A glutamate on a loop of the target sits among basic side chains from the starting binder, a minibinder of 74 residues. The target is apoptosis-associated speck-like protein containing a CARD, from Salamandroidea.

Target sequence: MAKTLRDHIEYALESLEEAAYKKFRRSLSDAEVQAGYDKIPRGTLERKDAIDVADLIISYYRLEYGLSLTLQVLERINQKDVAEHLRKAAGADGFAGSTAPPLNPSTGGAGATASDKHFVDKHREAIISRCTLVEPILDRLVSLEFLTEEQYDSVRAMTTTQNKMRELYKFMHGWGEAGKEAFYRALREQNGPLVRDLGGQ

Starting binder: NSPSVSYSEMREVVREMKREAKDLGKEYIDRMKLYLLMYIEIGEVNTLEEMREKMREMKDYFYKYAEEQKRASQ

Co-folded model of the target and the binder:
């Protein structure tokens, strides 16, 4: 049965005995993370089950780095057998196919090179042509002030959905990674099937 | 608002966040904005009051985190 990386992380965490799982959550909140990422606060991880913690890892760290960090933490708490199983399961599905990087970032890190652009950059043409409902996405972005009210009005003034999306993409060049991620999340919320069809999570 | 928050409520909290966390700078504030969205998506935050509580928690966390990063880089 094929599984997503989120499912593999969840399964790994579910296989830990209760004491080891508590150590995992504490060690994760204390883990040293790459520049550009933040630690998950300890209070946020308390009493969360494996489903919620897997979701938090992927939300905070994305797929590739989230996997690498999960493996590092598992090894740190002396759960090397669980880490090895997770590594093999993820490799079989095409994530982090190498057995190697213990404390370094994954060599396949998301968005590090032009070929590893953010999902919304990589799939620009498909998103422009296939996204049918733009207003809720704009509402989310202006609410978070990734769009100014002037930019919001400019996008809404466009006559077609495709032109609204093209105008939105013009402003996206100034957002940085946090804004692109907010856009991705808004898109996924409004059009999960489109995001899944393009290979997103 | 019941399982989700209104866009005007979110804007209000983001504006408060920018005023109260001004010294952290745009990059940290943008991260706080993203995490607020994430908490809403996973059901940890569902009301304006919960947004404000989470915003204060994140503000305190990021001020401490910034200080710890200074010490860890020495």
């Amino acid at each position: 049965m094929a599984k997503t990386l989120r499912d593999h992380i969840e399964y790994a965490l579910e296989s830990l005995e209760e004491a080891a799982y508590k150590k995992f959550r504490r060690s994760l909140s204390d883990a040293e993370v790459q520049a550009g990422y933040d630690k998950i606060p300890r209070g946020t991880l308390e009493r969360k089950d494996a489903i919620d913690v897997a979701d938090l890892i992927i939300s905070y760290y994305r797929l590739e780095y989230g996997l690498s960090l999960t493996l590092q933490v598992l090894e740190r708490i002396n759960q090397k057998d669980v880490a090895e199983h997770l590594r093999k399961a993820a490799g079989a599905d095409g994530f982090a196919g190498s057995t190697a990087p213990p404390l370094n970032p994954s060599t396949g890190g998301a968005g590090a090179t032009a070929s590893d652009k953010h999902f919304v950059d990589k799939h620009r043409e498909a998103i422009i042509s296939r996204c049918t409902l733009v207003e809720p996405i704009l509402d989310r972005l202006v609410s978070l002030e990734f769009l100014t009210e002037e930019q919001y009005d400019s996008v809404r003034a466009m006559t077609t959905t495709q032109n609204k999306m093209r105008e939105l993409y013009k402003f996206m060049h100034g957002w940085g990674e946090a804004g692109k991620e907010a856009f991705y999340r808004a898109l996924r919320e409004q059009n999960g099937p489109l995001v899944r069809d393009l290979g997103g999570q | 608002n019941s399982p989700s928050v209104s866009y005007s409520e979110m804007r209000e909290v983001v504006r408060e966040m920018k005023r109260e966390a001004k010294d952290l700078g745009k990059e940290y504030i943008d991260r706080m904005k993203l995490y607020l969205l994430m908490y809403i998506e996973i059901g940890e935050v569902n009301t304006l009051e919960e947004m404000r509580e989470k915003m204060r928690e994140m503000k305190d966390y990021f001020y401490k985190y910034a200080e710890e990063q200074k010490r860890a880089s020495q």

Every structure and outcome here comes from computation, with nothing measured at the bench. Each step modifies the baseline, the best design so far. Replaced residues belong to the binder, and their contact partners belong to the target.

## Step 1: Y7Q+M10N+K33M

Problem: Tyr7 lies against Asp139, Arg140 and Ser143, Met10 touches Arg140, Ser143 and Leu144, and Lys33 hydrogen-bonds to the backbone of Leu144 and Glu145. What does Y7Q+M10N+K33M do?

Solution: Predicted affinity holds about level, and the baseline stays. Gln7 and Asn10 still touch Ser143, while Met33 loses the hydrogen bonds. The binder resettles, and a new backbone hydrogen bond from its Arg11 to Ser143 may compensate.

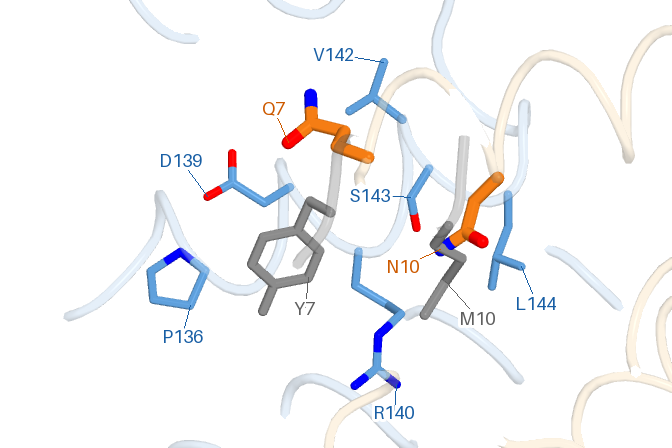
Y7Q+M10N, with old side chains gray, new ones orange and target residues, including Arg140 and Ser143, blue. Dashes in these pictures mark polar contacts in a single prediction; the description keeps to bonds found in a majority of the models.

## Step 2: Y35F

Problem: Tyr35 hydrogen-bonds to Asp38 and rests against Tyr60. Does Y35F, which removes only a hydroxyl, matter?

Solution: The variant ranks lower. The binder moves, and Phe35 finds no lasting partner. The hydroxyl probably helps hold the ring against the target.

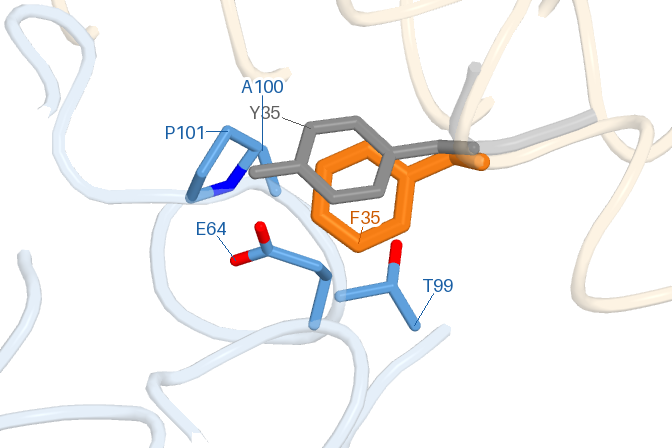
Y35F near target Glu64, Thr99 and Pro101.

## Step 3: R31E+L34I+M38N

Problem: Arg31 forms a salt bridge with Asp38, Leu34 covers Ala178, Glu181 and Ala182, and Met38 meets Ser59 and Tyr60. How does R31E+L34I+M38N fare?

Solution: It roughly ties and is not kept. In an altered pose, Ile34 retains leucine's partners, while Glu31 and Asn38 only graze the target. The old contacts at 31 and 38 appear dispensable.

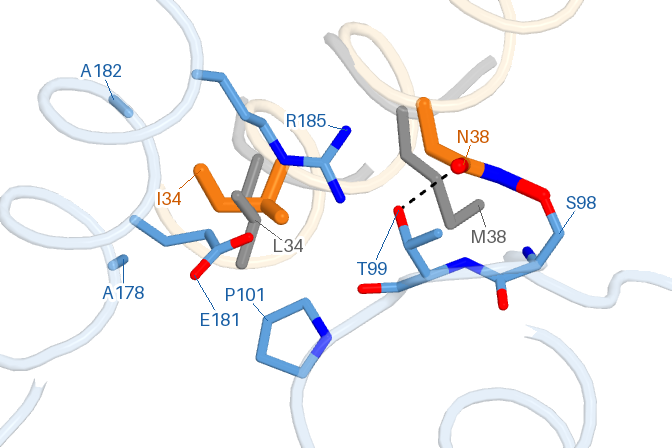
L34I+M38N with target Ala178, Glu181, Ala182 and Arg185.

## Step 4: R11Y+R15G+K33V

Problem: Arg11 pairs with Glu149, Arg15 with Glu145 and Glu149, and Lys33 with the backbone of Leu144 and Glu145. What follows from R11Y+R15G+K33V?

Solution: Predicted affinity decreases sharply, and the binder cannot be placed reliably. Stripping positive charge from beside an acidic patch is a likely cause, though glycine may also weaken the first helix. No single replacement can be blamed.

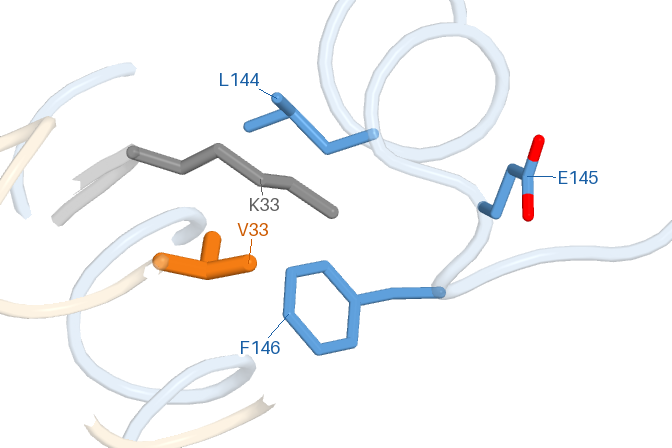
K33V beside target Leu144, Glu145 and Phe146.

## Step 5: P3Y

Problem: Pro3, in the binder's opening loop, has no regular partner. What does P3Y change?

Solution: The variant comes out ahead in the prediction and becomes the baseline. Tyr3 lies against Arg140 and Glu189, and both it and binder Ser2 hydrogen-bond to Glu189. A long aromatic side chain with a polar tip seems to extend the interface over this charged surface.

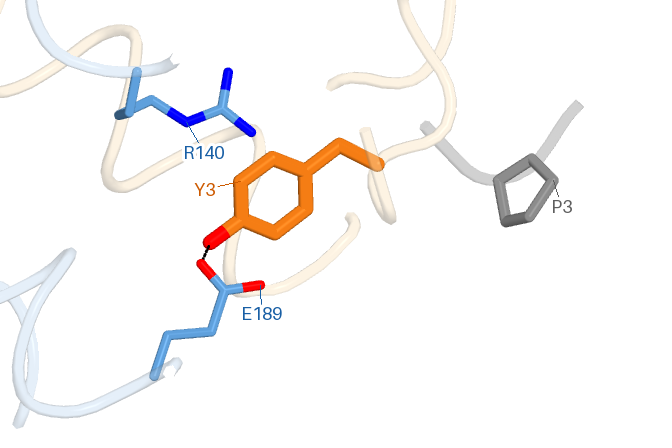
P3Y with target Arg140 and Glu189.

## Step 6: T47S

Problem: Thr47 occupies a loop without sustained target contact. Does trimming a methyl group through T47S register?

Solution: The ranking is essentially unchanged, so threonine stays. Ser47 is equally unengaged, which probably explains the tie.

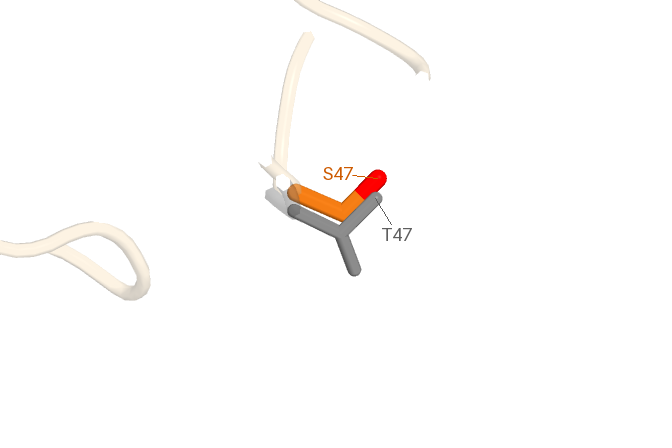
T47S, with no target residue close enough to draw.

## Step 7: S2P+M38I+I40V

Problem: Ser2 hydrogen-bonds to Glu189, Met38 touches Ser59, Tyr60 and Arg185, and Ile40 has no consistent partner. Where does S2P+M38I+I40V rank?

Solution: It ranks higher, and all three replacements carry forward. Pro2 rests on Glu189, Ile38 keeps Ser59 and Arg185, and Val40 remains off the interface. Proline may stiffen the opening loop, but the individual contributions cannot be separated.

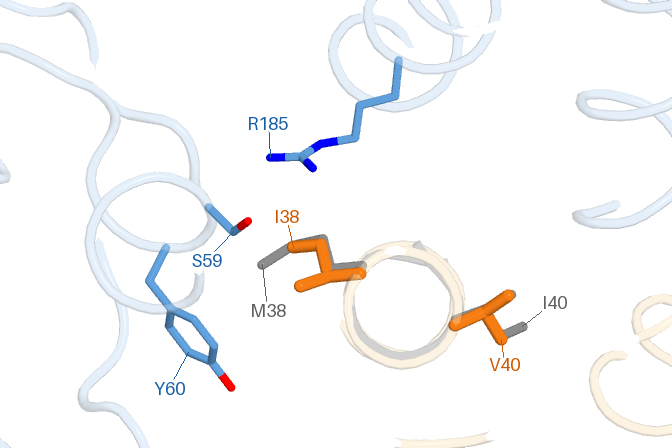
M38I+I40V with target Ser59, Tyr60 and Arg185.

## Step 8: P2I

Problem: Pro2 now leans on Glu189. What happens with P2I?

Solution: Predicted affinity stays much the same, and proline remains. Ile2 touches the same glutamate, suggesting that proline's rigid ring is not essential.

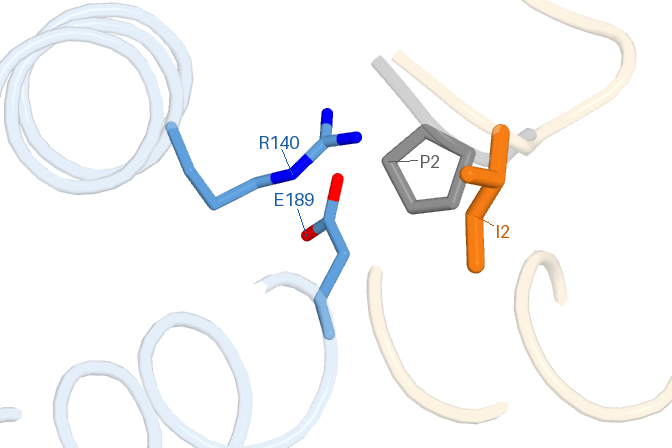
P2I beside target Arg140 and Glu189.

## Step 9: L34E

Problem: Leu34 contacts Ala178 and Glu181. How is the negative charge of L34E received?

Solution: The prediction is about even, and leucine stays. The binder adjusts, with Glu34 keeping both partners despite the like charge on Glu181. Its methylene groups may supply enough of leucine's packing.

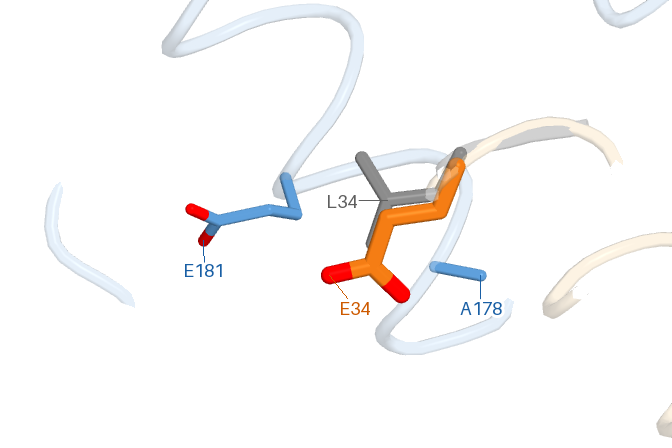
L34E against target Ala178 and Glu181.

## Step 10: R11Y

Problem: Arg11 now forms salt bridges with Glu145 and Glu149 and a backbone hydrogen bond with Ser143. What does R11Y do alone?

Solution: It ranks alongside the baseline and is not adopted. Tyr11 keeps the backbone bond and hydrogen-bonds to Glu149, plausibly standing in for the salt bridges. The loss in step 4 therefore probably involves the other replacements or their combination.

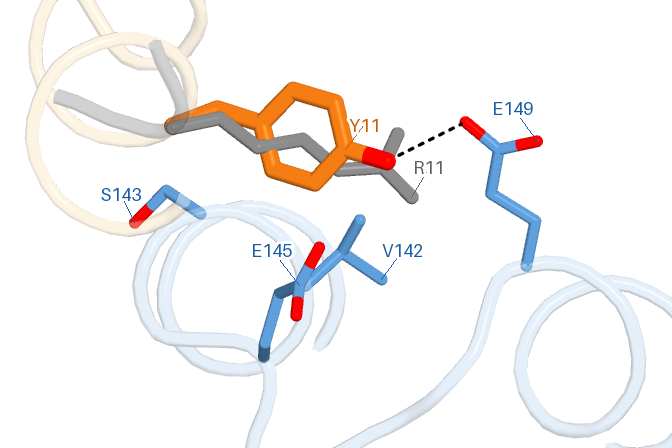
R11Y with target Ser143, Glu145 and Glu149.

## Step 11: I42N

Problem: Ile42, in the second helix, makes a hydrophobic contact with Leu56. What comes of the polar replacement I42N?

Solution: Predicted affinity increases, giving a new baseline. Asn42 has no stable partner, so its own contacts do not explain the gain. The binder repositions: its Arg31 and Tyr35 leave Asp38, Tyr35 meets Phe95, and Leu34 regains Ala182. Releasing Leu56 may allow a better overall fit.

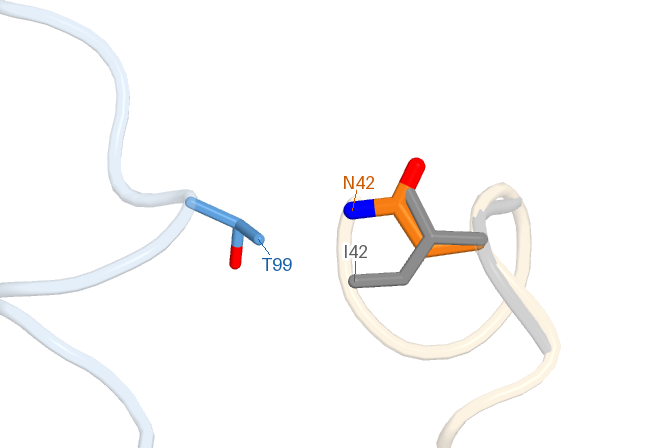
I42N near target Thr99.

## Step 12: K33R+L34I+E41P

Problem: Lys33 bonds to the backbone of Leu144 and Glu145, Leu34 covers Ala178, Glu181 and Ala182, and Glu41 pairs with Arg185 and Arg188. What is the effect of K33R+L34I+E41P?

Solution: The variant comes out far behind in the prediction, with no dependable placement. Proline removes the charge and may disrupt the second helix, although the bulkier Arg33 could also contribute.

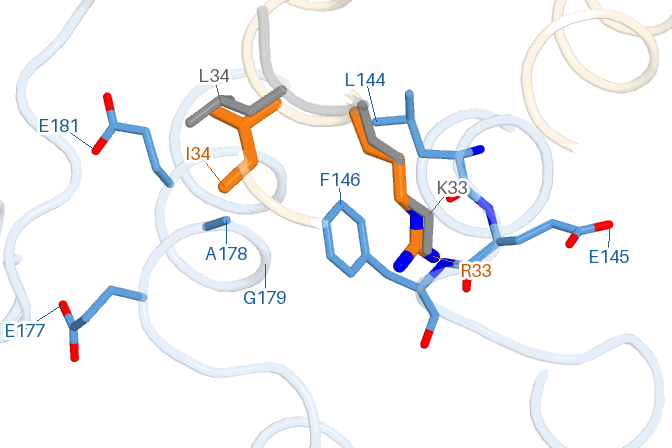
K33R+L34I overlaid on the baseline pose, near target Leu144, Phe146 and Ala178.

## Step 13: Y35L+I38R+E41Y

Problem: Tyr35 now hydrogen-bonds to Glu64 and touches Phe95, Ile38 meets Arg185, and Glu41 bridges Arg185 and Arg188. How does Y35L+I38R+E41Y compare?

Solution: It ranks far lower. In a changed pose, Leu35 meets target Tyr11, Glu14 and Ile51, Arg38 pairs with Asp49 and Asp52, and Tyr41 hydrogen-bonds to Glu189. These new contacts apparently cannot make up for the arrangement they displace.

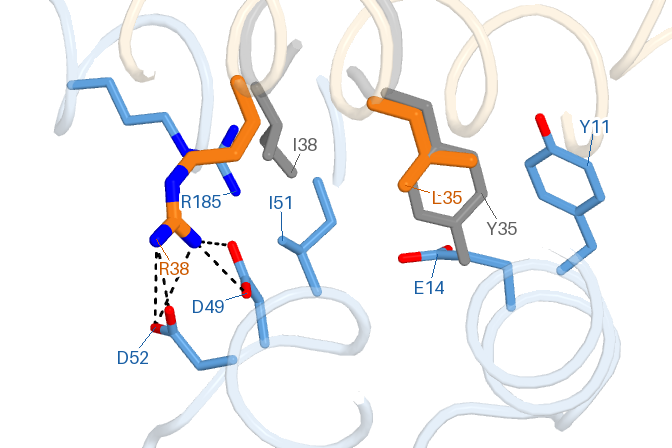
Y35L+I38R with target Tyr11, Glu14, Asp49, Ile51 and Asp52.

## Step 14: E41R

Problem: Glu41 forms salt bridges with Arg185 and Arg188. What if E41R reverses its charge?

Solution: Predicted affinity decreases. The binder shifts, Arg41 merely brushes Glu189, and binder Leu37 loses Arg185. The target's arginines likely favor an acidic partner and repel a basic one.

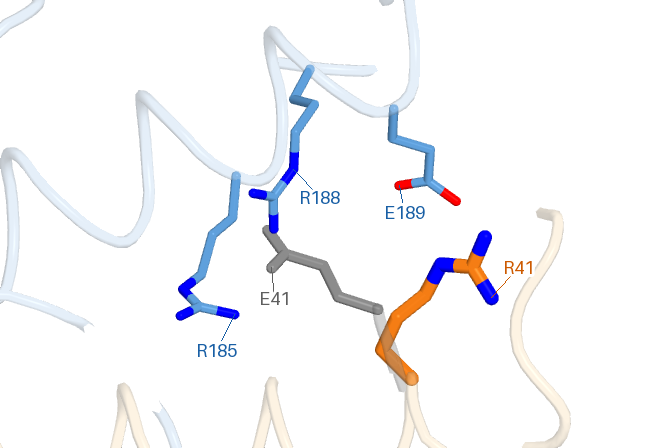
E41R with target Arg185, Arg188 and Glu189.

## Step 15: D60P

Problem: Asp60 sits in the third helix with no persistent target contact. What does D60P bring?

Solution: The ranking hardly moves, and aspartate stays. Pro60 is also unengaged, though the pose changes and binder Tyr35 loses Phe95. Proline usually strains a helix, but any distortion here seems to spare the main interface.

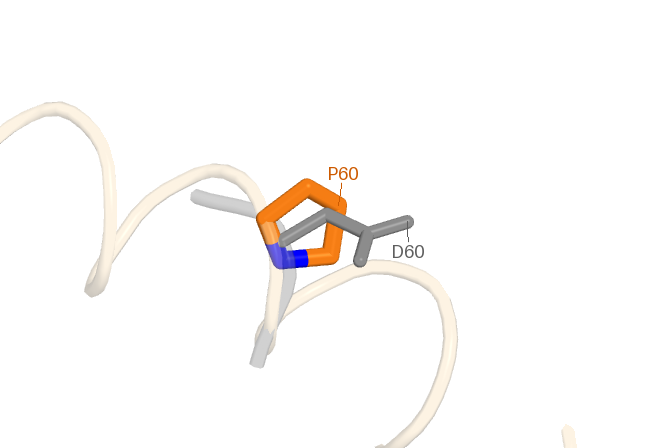
D60P, with no target residue within drawing range.

## Step 16: E44H+Y61L+E68Y

Problem: Glu44 now lacks a regular partner, while in the third helix Tyr61 touches Phe95 and Glu68 touches Thr4. Where does E44H+Y61L+E68Y land?

Solution: The prediction puts it far behind. His44 stays unengaged as the binder moves, Leu61 skims Gln34, and Tyr68 skims Leu71 and Glu75. Binder Glu41 also loses its salt bridge to Arg188. Lost aromatic packing may contribute, but that replacement is not tested alone.

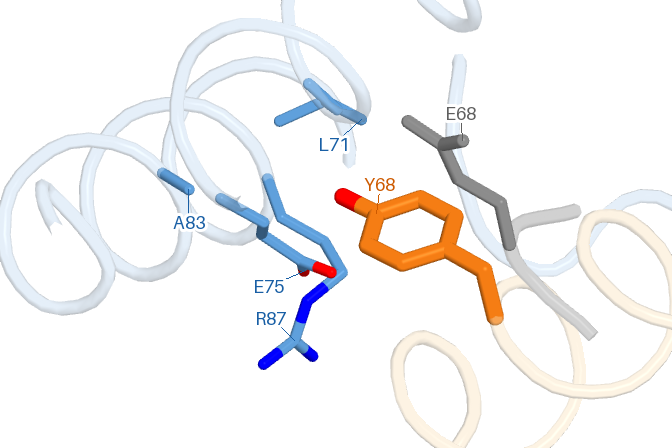
E68Y near target Leu71 and Glu75.

## Step 17: Y7Q

Problem: Tyr7 spans Asp139, Arg140 and Ser143. What does Y7Q do by itself?

Solution: The design ranks lower. Gln7 misses Arg140, binder Arg11 loses its backbone bond to Ser143, and binder Glu41 loses its bridge to Arg188. The ring may steady this particular pose. The same replacement is tolerated in step 1, so its cost seems to depend on the baseline or on accompanying changes.

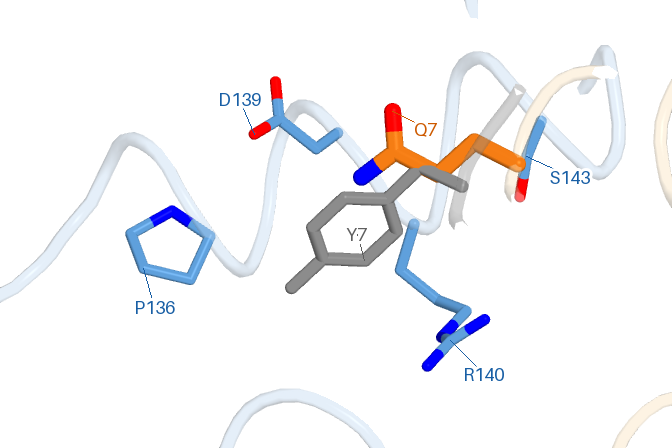
Y7Q with target Asp139, Arg140 and Ser143.

## Step 18: M10Q+K64N+E68K

Problem: Met10 nestles against Ser143 and Leu144, Lys64 has no fixed partner, and Glu68 meets Thr4. What results from M10Q+K64N+E68K?

Solution: Predicted affinity decreases greatly. Gln10 makes only faint contact, neither Asn64 nor Lys68 engages, and the displaced binder's Pro2 and Tyr3 lose their packing against Glu189. Weaker hydrophobic contact may contribute, but step 1 tolerates a polar residue at 10, so the cause remains uncertain.

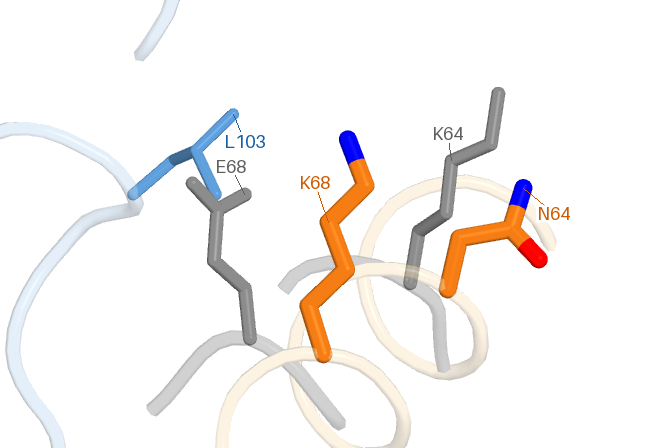
K64N+E68K with target Leu103.

## What the target favors

The best design comes from step 11. It carries S2P+P3Y+M38I+I40V+I42N, ranks far higher than the start, and has a confidently predicted interface.

Final binder: NPYSVSYSEMREVVREMKREAKDLGKEYIDRMKLYLLIYVENGEVNTLEEMREKMREMKDYFYKYAEEQKRASQ

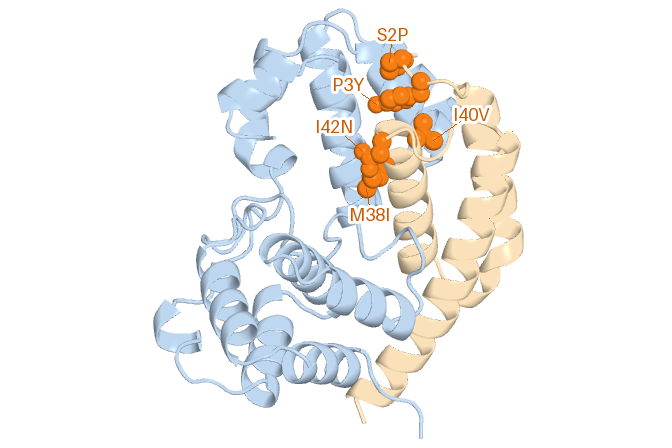
The final complex, with the target pale blue, the binder pale orange and side chains that differ from the start as orange spheres.

The predictions favor complementary charge at two patches. Around target Glu145 and Glu149, the binder offers Arg11, Arg15 and Lys18, with Lys33 bonding to the nearby target backbone. Tyrosine also serves at 11. Opposite target Arg185 and Arg188, the favored residue is the acidic Glu41.

Between these patches, hydrophobic Met10, Val14 and Leu37 on the binder gather around target Leu144. Tyrosines are favored at binder positions 3 and 7, against target Arg140, and at 35, where the hydroxyl appears useful. Asparagine outranks isoleucine at 42, while positions 2, 34, 47 and 60 tolerate the alternatives tried.

The predictions argue against removing several basic residues together, reversing the charge at 41, or putting phenylalanine at 35. Combined replacements involving binder Glu41, Tyr61 or Glu68 also rank far lower, though their individual shares of the loss are unresolved.